# A minibinder against a Nostoc DUF4359 protein

Let's begin with the starting design, a 94-residue minibinder that lays its first and third helices against a DUF4359 domain-containing protein from Nostoc.

Here is the binder: SNKTYAEIALDEIKGVEEYFDWAFEKYGDKAKENRGDGKKYRKYKRIVKKLRKYRKSFRKMAAYFLKNKDLNDKENFEQFEEKREEFLELLLNL

And here is the target: MSQISAHIPSSIASFSVISQIARKIRIVPLAFLLISTVPTWFLTEAIAPQVVRAYTARVDLAIDRLPEENYETILRRAEAAARAAAQRSFDQDILVTDVSIIISVQSYGAIAPVLTLEVSRPEWRNRPDAQNWATYFKTARSLLFFEK

Structure prediction before any mutation:
Amino acid sequence: MSQISAHIPSSIASFSVISQIARKIRIVPLAFLLISTVPTWFLTEAIAPQVVRAYTARVDLAIDRLPEENYETILRRAEAAARAAAQRSFDQDILVTDVSIIISVQSYGAIAPVLTLEVSRPEWRNRPDAQNWATYFKTARSLLFFEK
Amino acid sequence: SNKTYAEIALDEIKGVEEYFDWAFEKYGDKAKENRGDGKKYRKYKRIVKKLRKYRKSFRKMAAYFLKNKDLNDKENFEQFEEKREEFLELLLNL
Repeated sequence: MSQISAHIPSSIASFSVISQIARKIRIVPLAFLLISTVPTWFLTEAIAPQVVRAYTARVDLAIDRLPEENYETILRRAEAAARAAAQRSFDQDILVTDVSIIISVQSYGAIAPVLTLEVSRPEWRNRPDAQNWATYFKTARSLLFFEK
Repeated sequence: SNKTYAEIALDEIKGVEEYFDWAFEKYGDKAKENRGDGKKYRKYKRIVKKLRKYRKSFRKMAAYFLKNKDLNDKENFEQFEEKREEFLELLLNL
């Protein structure tokens, strides 16, 4: 993510791109890092430390654009797909503490990302609504409805 | 609806940058997934190479307008939009 800001944020300032290594921040790598920085805990143990395996479930799902579907309908379908994926991820593995879902739409061989849904299990339990937690790609309408 | 032309252009630049971040990850991952298939590996590496070239060119174009043009002037905004659309077409033909 920090690559995103290399040119634009220095003059625009509103977009944080210091997220790169770590837009892939997953709890598991952080837990390993934390354990490796407290070696005195292993004075009596020669085996690999036990690591708590809470983690972020990552889903990358592409859906097909329907014939003559307008963008608003595409958005509603993308949101429904994201909601289903989030619910499925949390339901299938209790160790999932967060989801990071990207929904893309395919049209005539082209593909455009439409939204990401990033939310924690407590936030989702409190409000299981994709629209509340989603961030939308600004280019999606232009790419899906590009006229040449 | 109450945004100025310059604010719209800045939002659009951010949107194109977000697309590049997504595309680099997607096609980089596809190249990795296909390391054992030389034809597919080369295909995805070629796409990543195109993305690197297009992002550099897009950034040069965007910087030119941000430094040298009043984007609240409708004619300048429309010229920026035409250039941005050229990049969108390249992205549709990866």

Every structure and binding outcome we discuss is computed, and none is measured.

On the binder's first helix, Asp11 meets target Lys138, and Glu18 lies against target Phe137. Further along, Tyr19, Trp22 and Lys26 cover a hydrophobic surface that includes the target's strand residues Ile102, Ile111 and Pro113. The third helix brings Leu88, Glu89 and Leu92 to the patch formed by target Leu143 and Phe146.

Each variant makes one replacement in the best design so far, which we'll call the template, and is compared with it.

## The first helix, from the strands to the Lys138 loop

We start with K26F. The binder's Lys26 rests against target Ile111. This variant is predicted to leave the binder better able to bind, and it becomes the template. Phe26 touches the same isoleucine, and a nonpolar ring probably suits that neighbour better than a flexible, charged chain does.

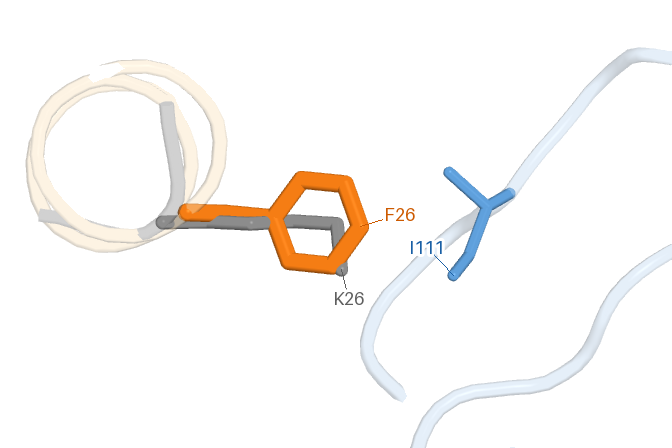
K26F beside target Ile111, with the old side chain in gray, the new one in orange and the target's residues in blue. The close-ups each come from a single predicted structure, whose polar contacts are dashed; the text counts only contacts that most of the models share.

Now take D11S, where the binder's aspartate lies against target Lys138. Once it is introduced, the modelled binding is neither tighter nor weaker, so we keep Asp11. Serine only grazes the lysine, which suggests that this contact contributes little.

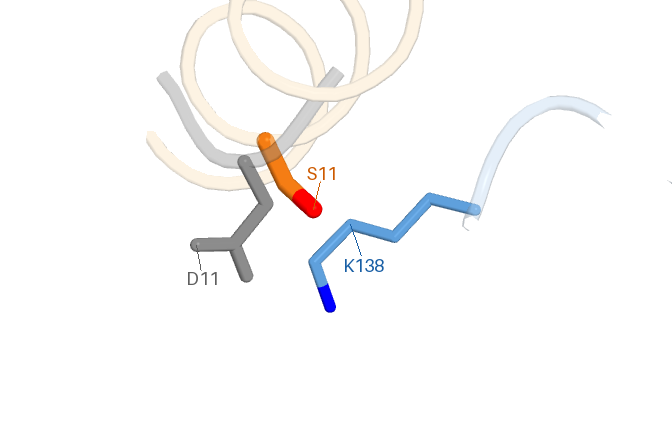
D11S, shown with target Lys138.

E18K reverses the charge of the binder glutamate that leans on target Phe137. In terms of predicted binding, it is a step backward from the template. Lys18 still meets Phe137, and the binder's backbone at Gly15 and Val16 even gains hydrogen bonds to target Thr139. Trading negative charge for positive near target Lys138 may outweigh those additions.

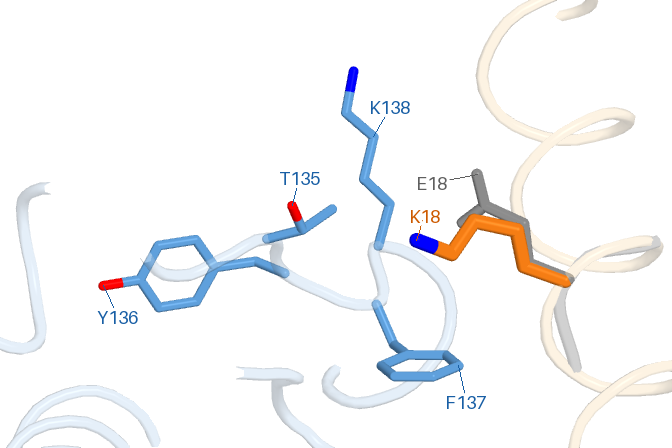
E18K, with target Thr135, Tyr136, Phe137 and Lys138.

G15H adds a side chain where the binder's Gly15 just brushes target Lys138 and Thr139. Its computed effect on binding is unfavorable. Histidine does settle against Lys138, but its bulk may keep the helix from sitting as close as glycine allows.

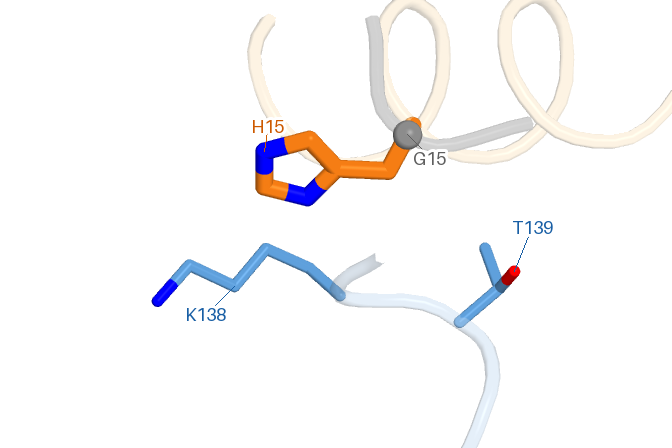
G15H beside target Lys138 and Thr139.

Back at the binder's Asp11, next to target Lys138, D11E keeps the charge and lengthens the chain. The change is predicted to be affinity-neutral, and the template stays. Glutamate makes only glancing contact with the lysine, as serine does, so this position looks fairly tolerant.

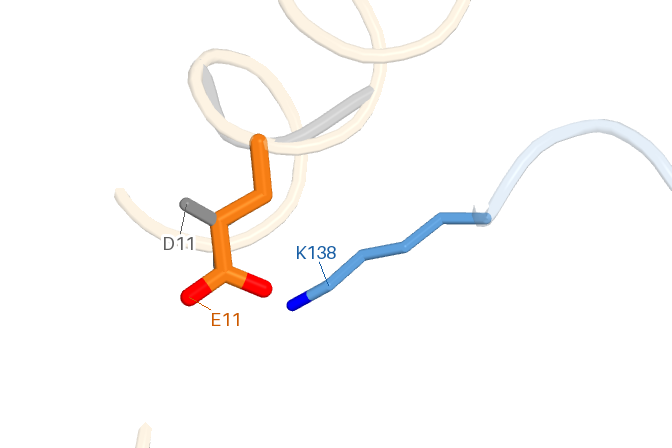
D11E near target Lys138, with the old binder laid onto the new pose.

## The middle of the first helix

W22I replaces the binder tryptophan that spans target Ile102, Ile111, Pro113 and Phe137. With it, the modelled complex seems far more loosely bound. The binder has no reliable placement, so we have no new contacts to read. Isoleucine is hydrophobic too, but presumably too small to bridge the strands and the loop.

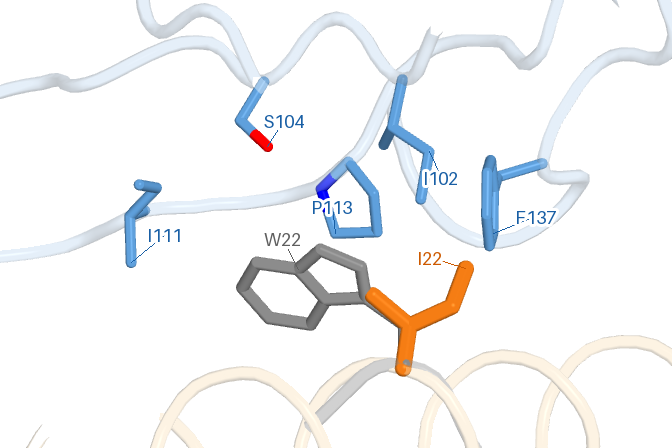
W22I laid onto the template's pose, with target Ile102, Ser104, Ile111, Pro113 and Phe137.

One turn away, Y19V changes the binder tyrosine that lies on target Pro113 and Leu143. This variant is expected to be much less able to bind. No trustworthy arrangement of the complex emerges. Tyrosine links a target strand to a target helix, and valine probably lacks the reach.

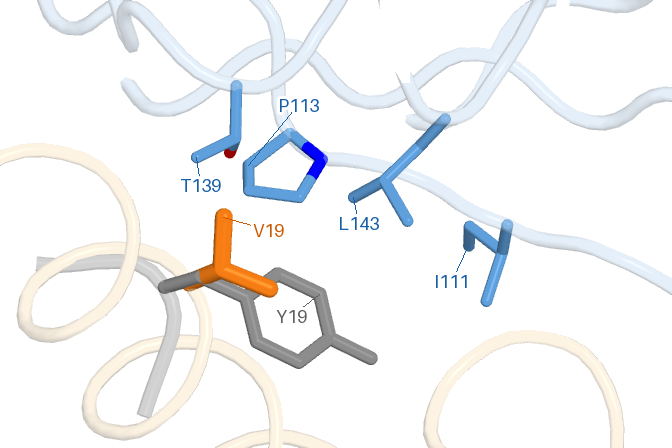
Y19V laid onto the template's pose, with target Ile111, Pro113, Thr139 and Leu143.

G15I returns us to the binder glycine that skims target Lys138 and Thr139. Once isoleucine is introduced, the design becomes a far weaker binder in the prediction. Its position on the target is uncertain. Isoleucine branches right beside the backbone, so its bulk would be hard to turn away from a close surface.

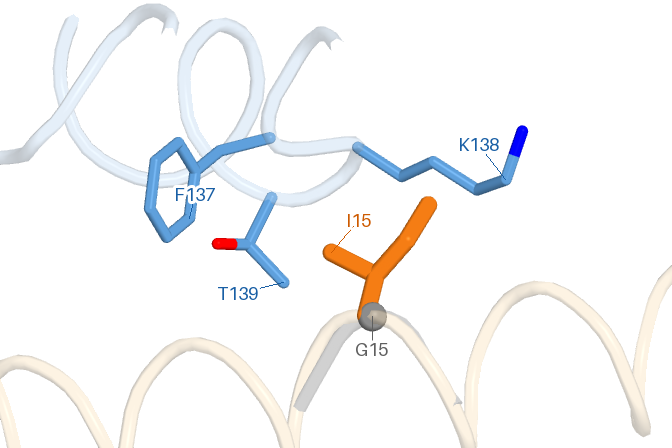
G15I laid onto the template's pose, with target Phe137, Lys138 and Thr139.

What about G15Q, a flexible, polar replacement for that same glycine beside target Lys138 and Thr139? For computed binding, it is a step down from the template. Gln15 presses against Lys138 and forms a backbone hydrogen bond to Thr139. Meanwhile, binder Trp22 gains target Ala112 but loses Phe137, and binder Leu88 loses target Phe146. Making room here appears to disturb packing elsewhere.

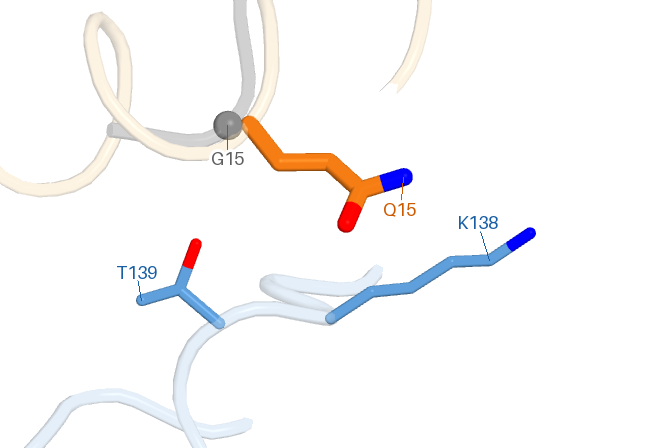
G15Q, shown with target Lys138 and Thr139.

## The hydrophobic faces of both helices

On the third helix, L88K replaces a binder leucine nestled against target Leu143 and Phe146. The predicted effect on binding is strongly unfavorable. We get no dependable bound arrangement, plausibly because burying a charge between those nonpolar side chains costs too much.

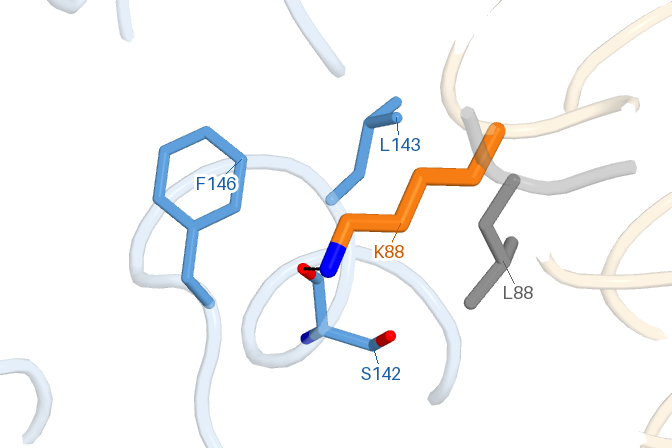
L88K, with target Ser142, Leu143 and Phe146.

W22M revisits the binder tryptophan over target Ile102, Ile111, Pro113 and Phe137. This change sharply reduces the modelled affinity. The binder again cannot be placed with confidence. Methionine is longer and more adaptable than isoleucine, yet apparently no substitute for a broad, flat ring system.

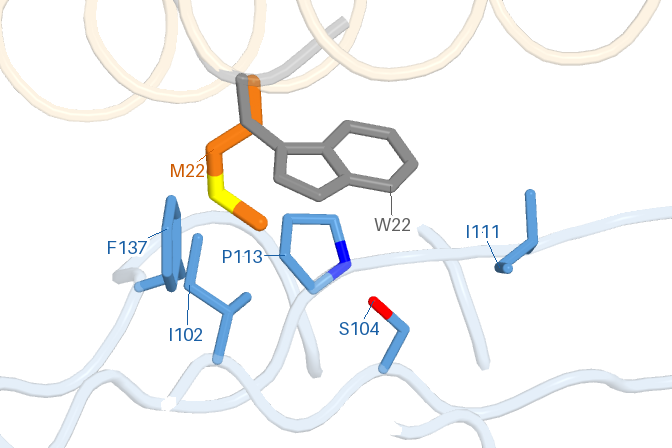
W22M laid onto the template's pose, with target Ile102, Ser104, Ile111, Pro113 and Phe137.

## The third helix, around target Leu143

L91I simply moves a branch point, at a binder leucine that scarcely reaches target Leu143. With it, the predicted complex seems more tightly bound, so the template now carries both K26F and L91I. Ile91 makes fuller contact with Leu143. The two side chains are isomers, so shape is the likely explanation.

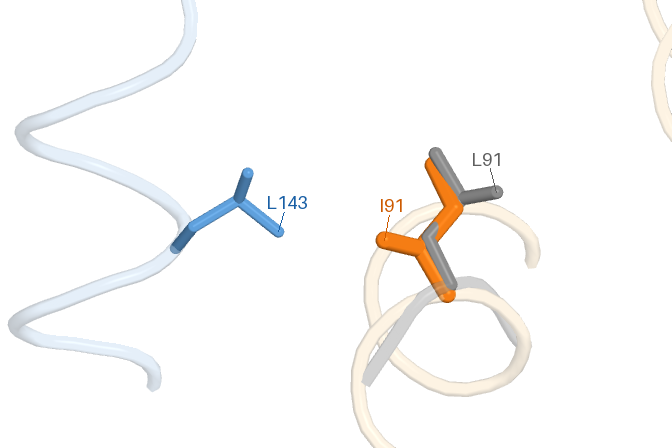
L91I beside target Leu143.

Next is E89Y, where the binder's glutamate lies along target Phe146. This variant is expected to leave the binder about as able to bind, and Glu89 stays. Tyrosine touches the same phenylalanine, so an aromatic partner seems to offer nothing extra here.

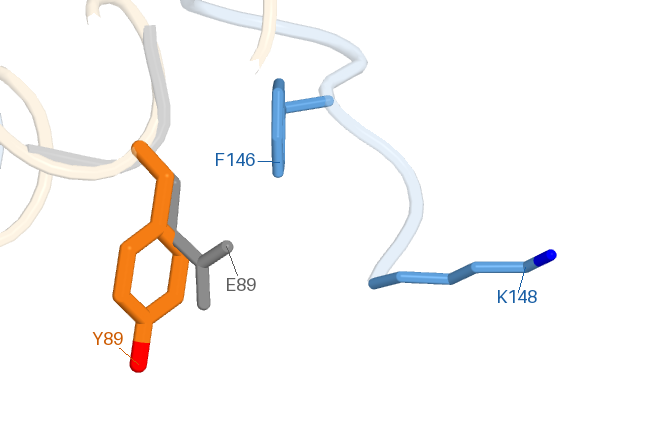
E89Y, with target Phe146 and Lys148.

R84S shortens a binder arginine that only brushes target Ser142. Once it is introduced, the computed binding becomes much weaker. Serine holds no consistent contact with the target, and the binder shifts position. Arginine might support the helix or contribute through its charge, but the contacts don't explain a loss this large.

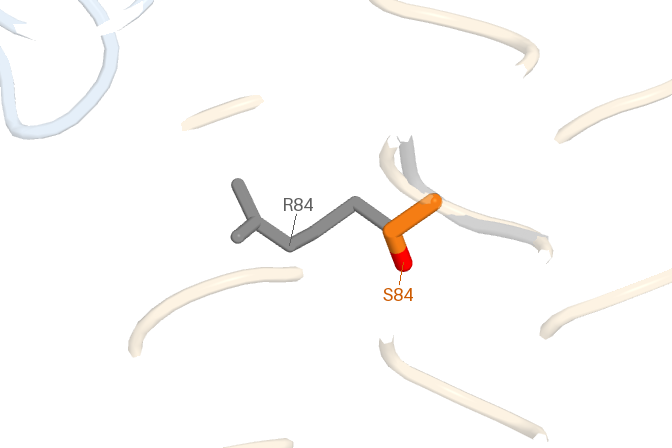
R84S, with the old binder laid onto the new pose and no target residue close enough to draw.

L88W enlarges the binder leucine that sits on target Leu143 and Phe146. In terms of predicted binding, it is a long step backward. Tryptophan keeps both partners and adds target Thr139 and Ser142, while binder Asp11 loses target Lys138. The ring may be too bulky for the helices to seat together. Taken with the lysine variant, this suggests that both size and polarity matter here.

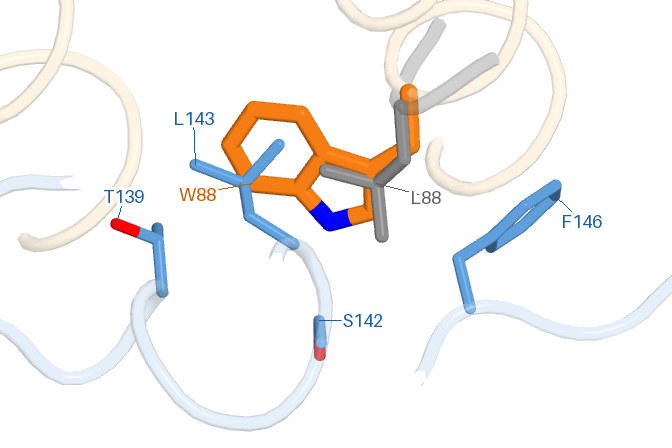
L88W among target Thr139, Ser142, Leu143 and Phe146.

## Around target Phe137 and Lys138

W22V puts valine in place of the binder tryptophan covering target Ile102, Ile111, Pro113 and Phe137. Its modelled effect on binding is severely unfavorable. No convincing placement is found. As with isoleucine and methionine, a smaller hydrophobic side chain probably leaves too much of this surface uncovered.

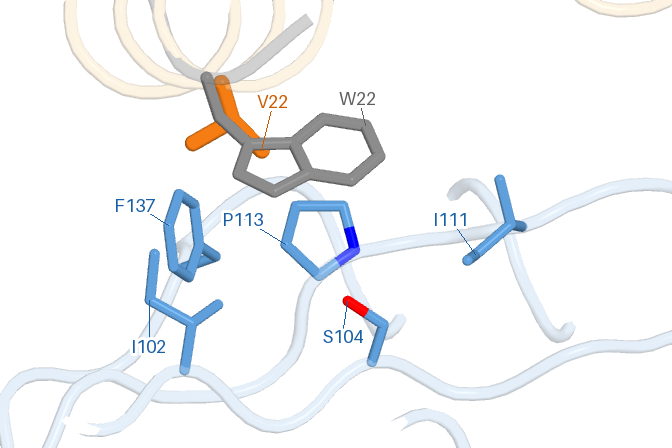
W22V laid onto the template's pose, with target Ile102, Ser104, Ile111, Pro113 and Phe137.

K14E reverses the charge of binder Lys14, which has no lasting contact with the target. The change is predicted to enhance affinity, and it joins the template. Glu14 only just reaches target Lys138, but charges act over a distance, so the replacement may turn repulsion into attraction.

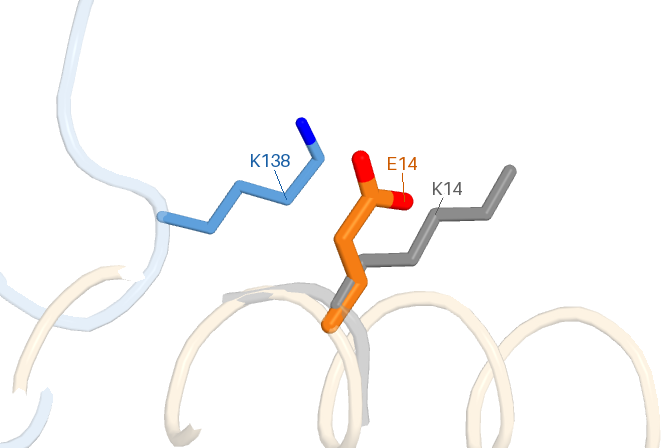
K14E, shown with target Lys138.

Now consider E18L. In the current template, binder Glu18 forms a salt bridge with target Lys138 and a hydrogen bond to that residue's backbone. With leucine, the computed complex seems far more loosely bound. Leu18 rests on target Phe137 and can make neither polar interaction, while binder Leu88 gains target Thr139 and loses Phe146. Both lysine and leucine reach Phe137 from position 18, so the missing carboxylate is probably what counts.

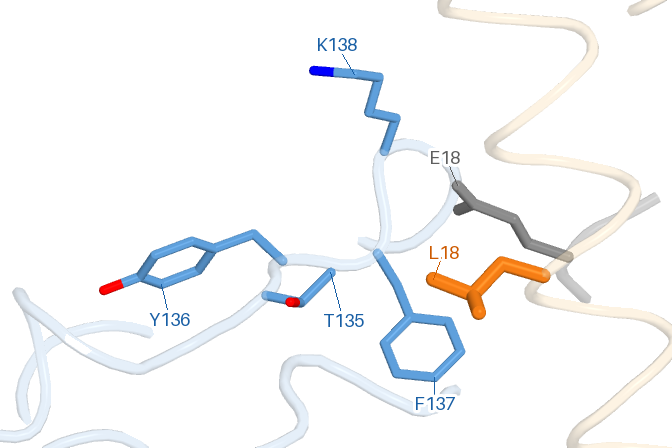
E18L, with target Thr135, Tyr136, Phe137 and Lys138.

## The whole interface

The best design overall carries K26F, L91I and K14E, and it is predicted to bind far better than the start, with a confidently modelled interface.

Here is its sequence: SNKTYAEIALDEIEGVEEYFDWAFEFYGDKAKENRGDGKKYRKYKRIVKKLRKYRKSFRKMAAYFLKNKDLNDKENFEQFEEKREEFLELILNL

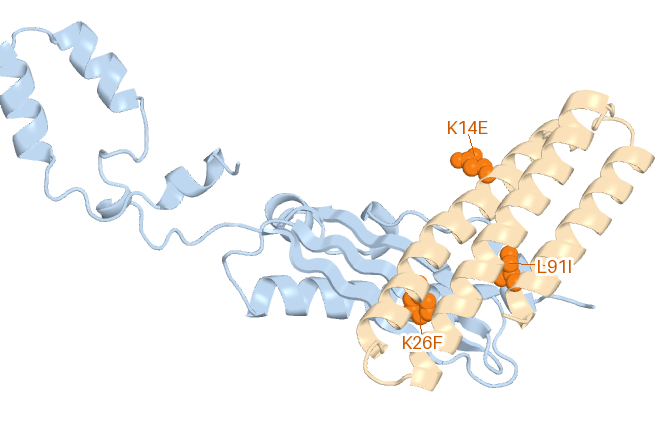
The final complex, with the target in pale blue, the binder in pale orange and the side chains that differ from the start as orange spheres.

So what does this target want? On the binder's first helix, the predictions favor a row of aromatics: Tyr19 across target Pro113 and Leu143, Trp22 across the strands and Phe137, and Phe26 on Ile111. Near target Lys138, they favor acidic side chains at binder positions 14 and 18, with glycine at 15.

On the third helix, they favor medium-sized hydrophobic residues, Leu88 and Ile91, against target Leu143, and they favor keeping Arg84, for reasons that remain unclear. Binder Leu92 and Glu85 also meet target Phe146, though no variant tests them. Positions 11 and 89 tolerate the replacements tried.

The predictions argue against shrinking the binder's rings at 19 and 22, adding bulk at 15, removing the acid at 18, or putting a positive charge or a large ring at 88. They favor side chains matched in shape and charge to their surroundings, even when a bigger one would touch more of the target.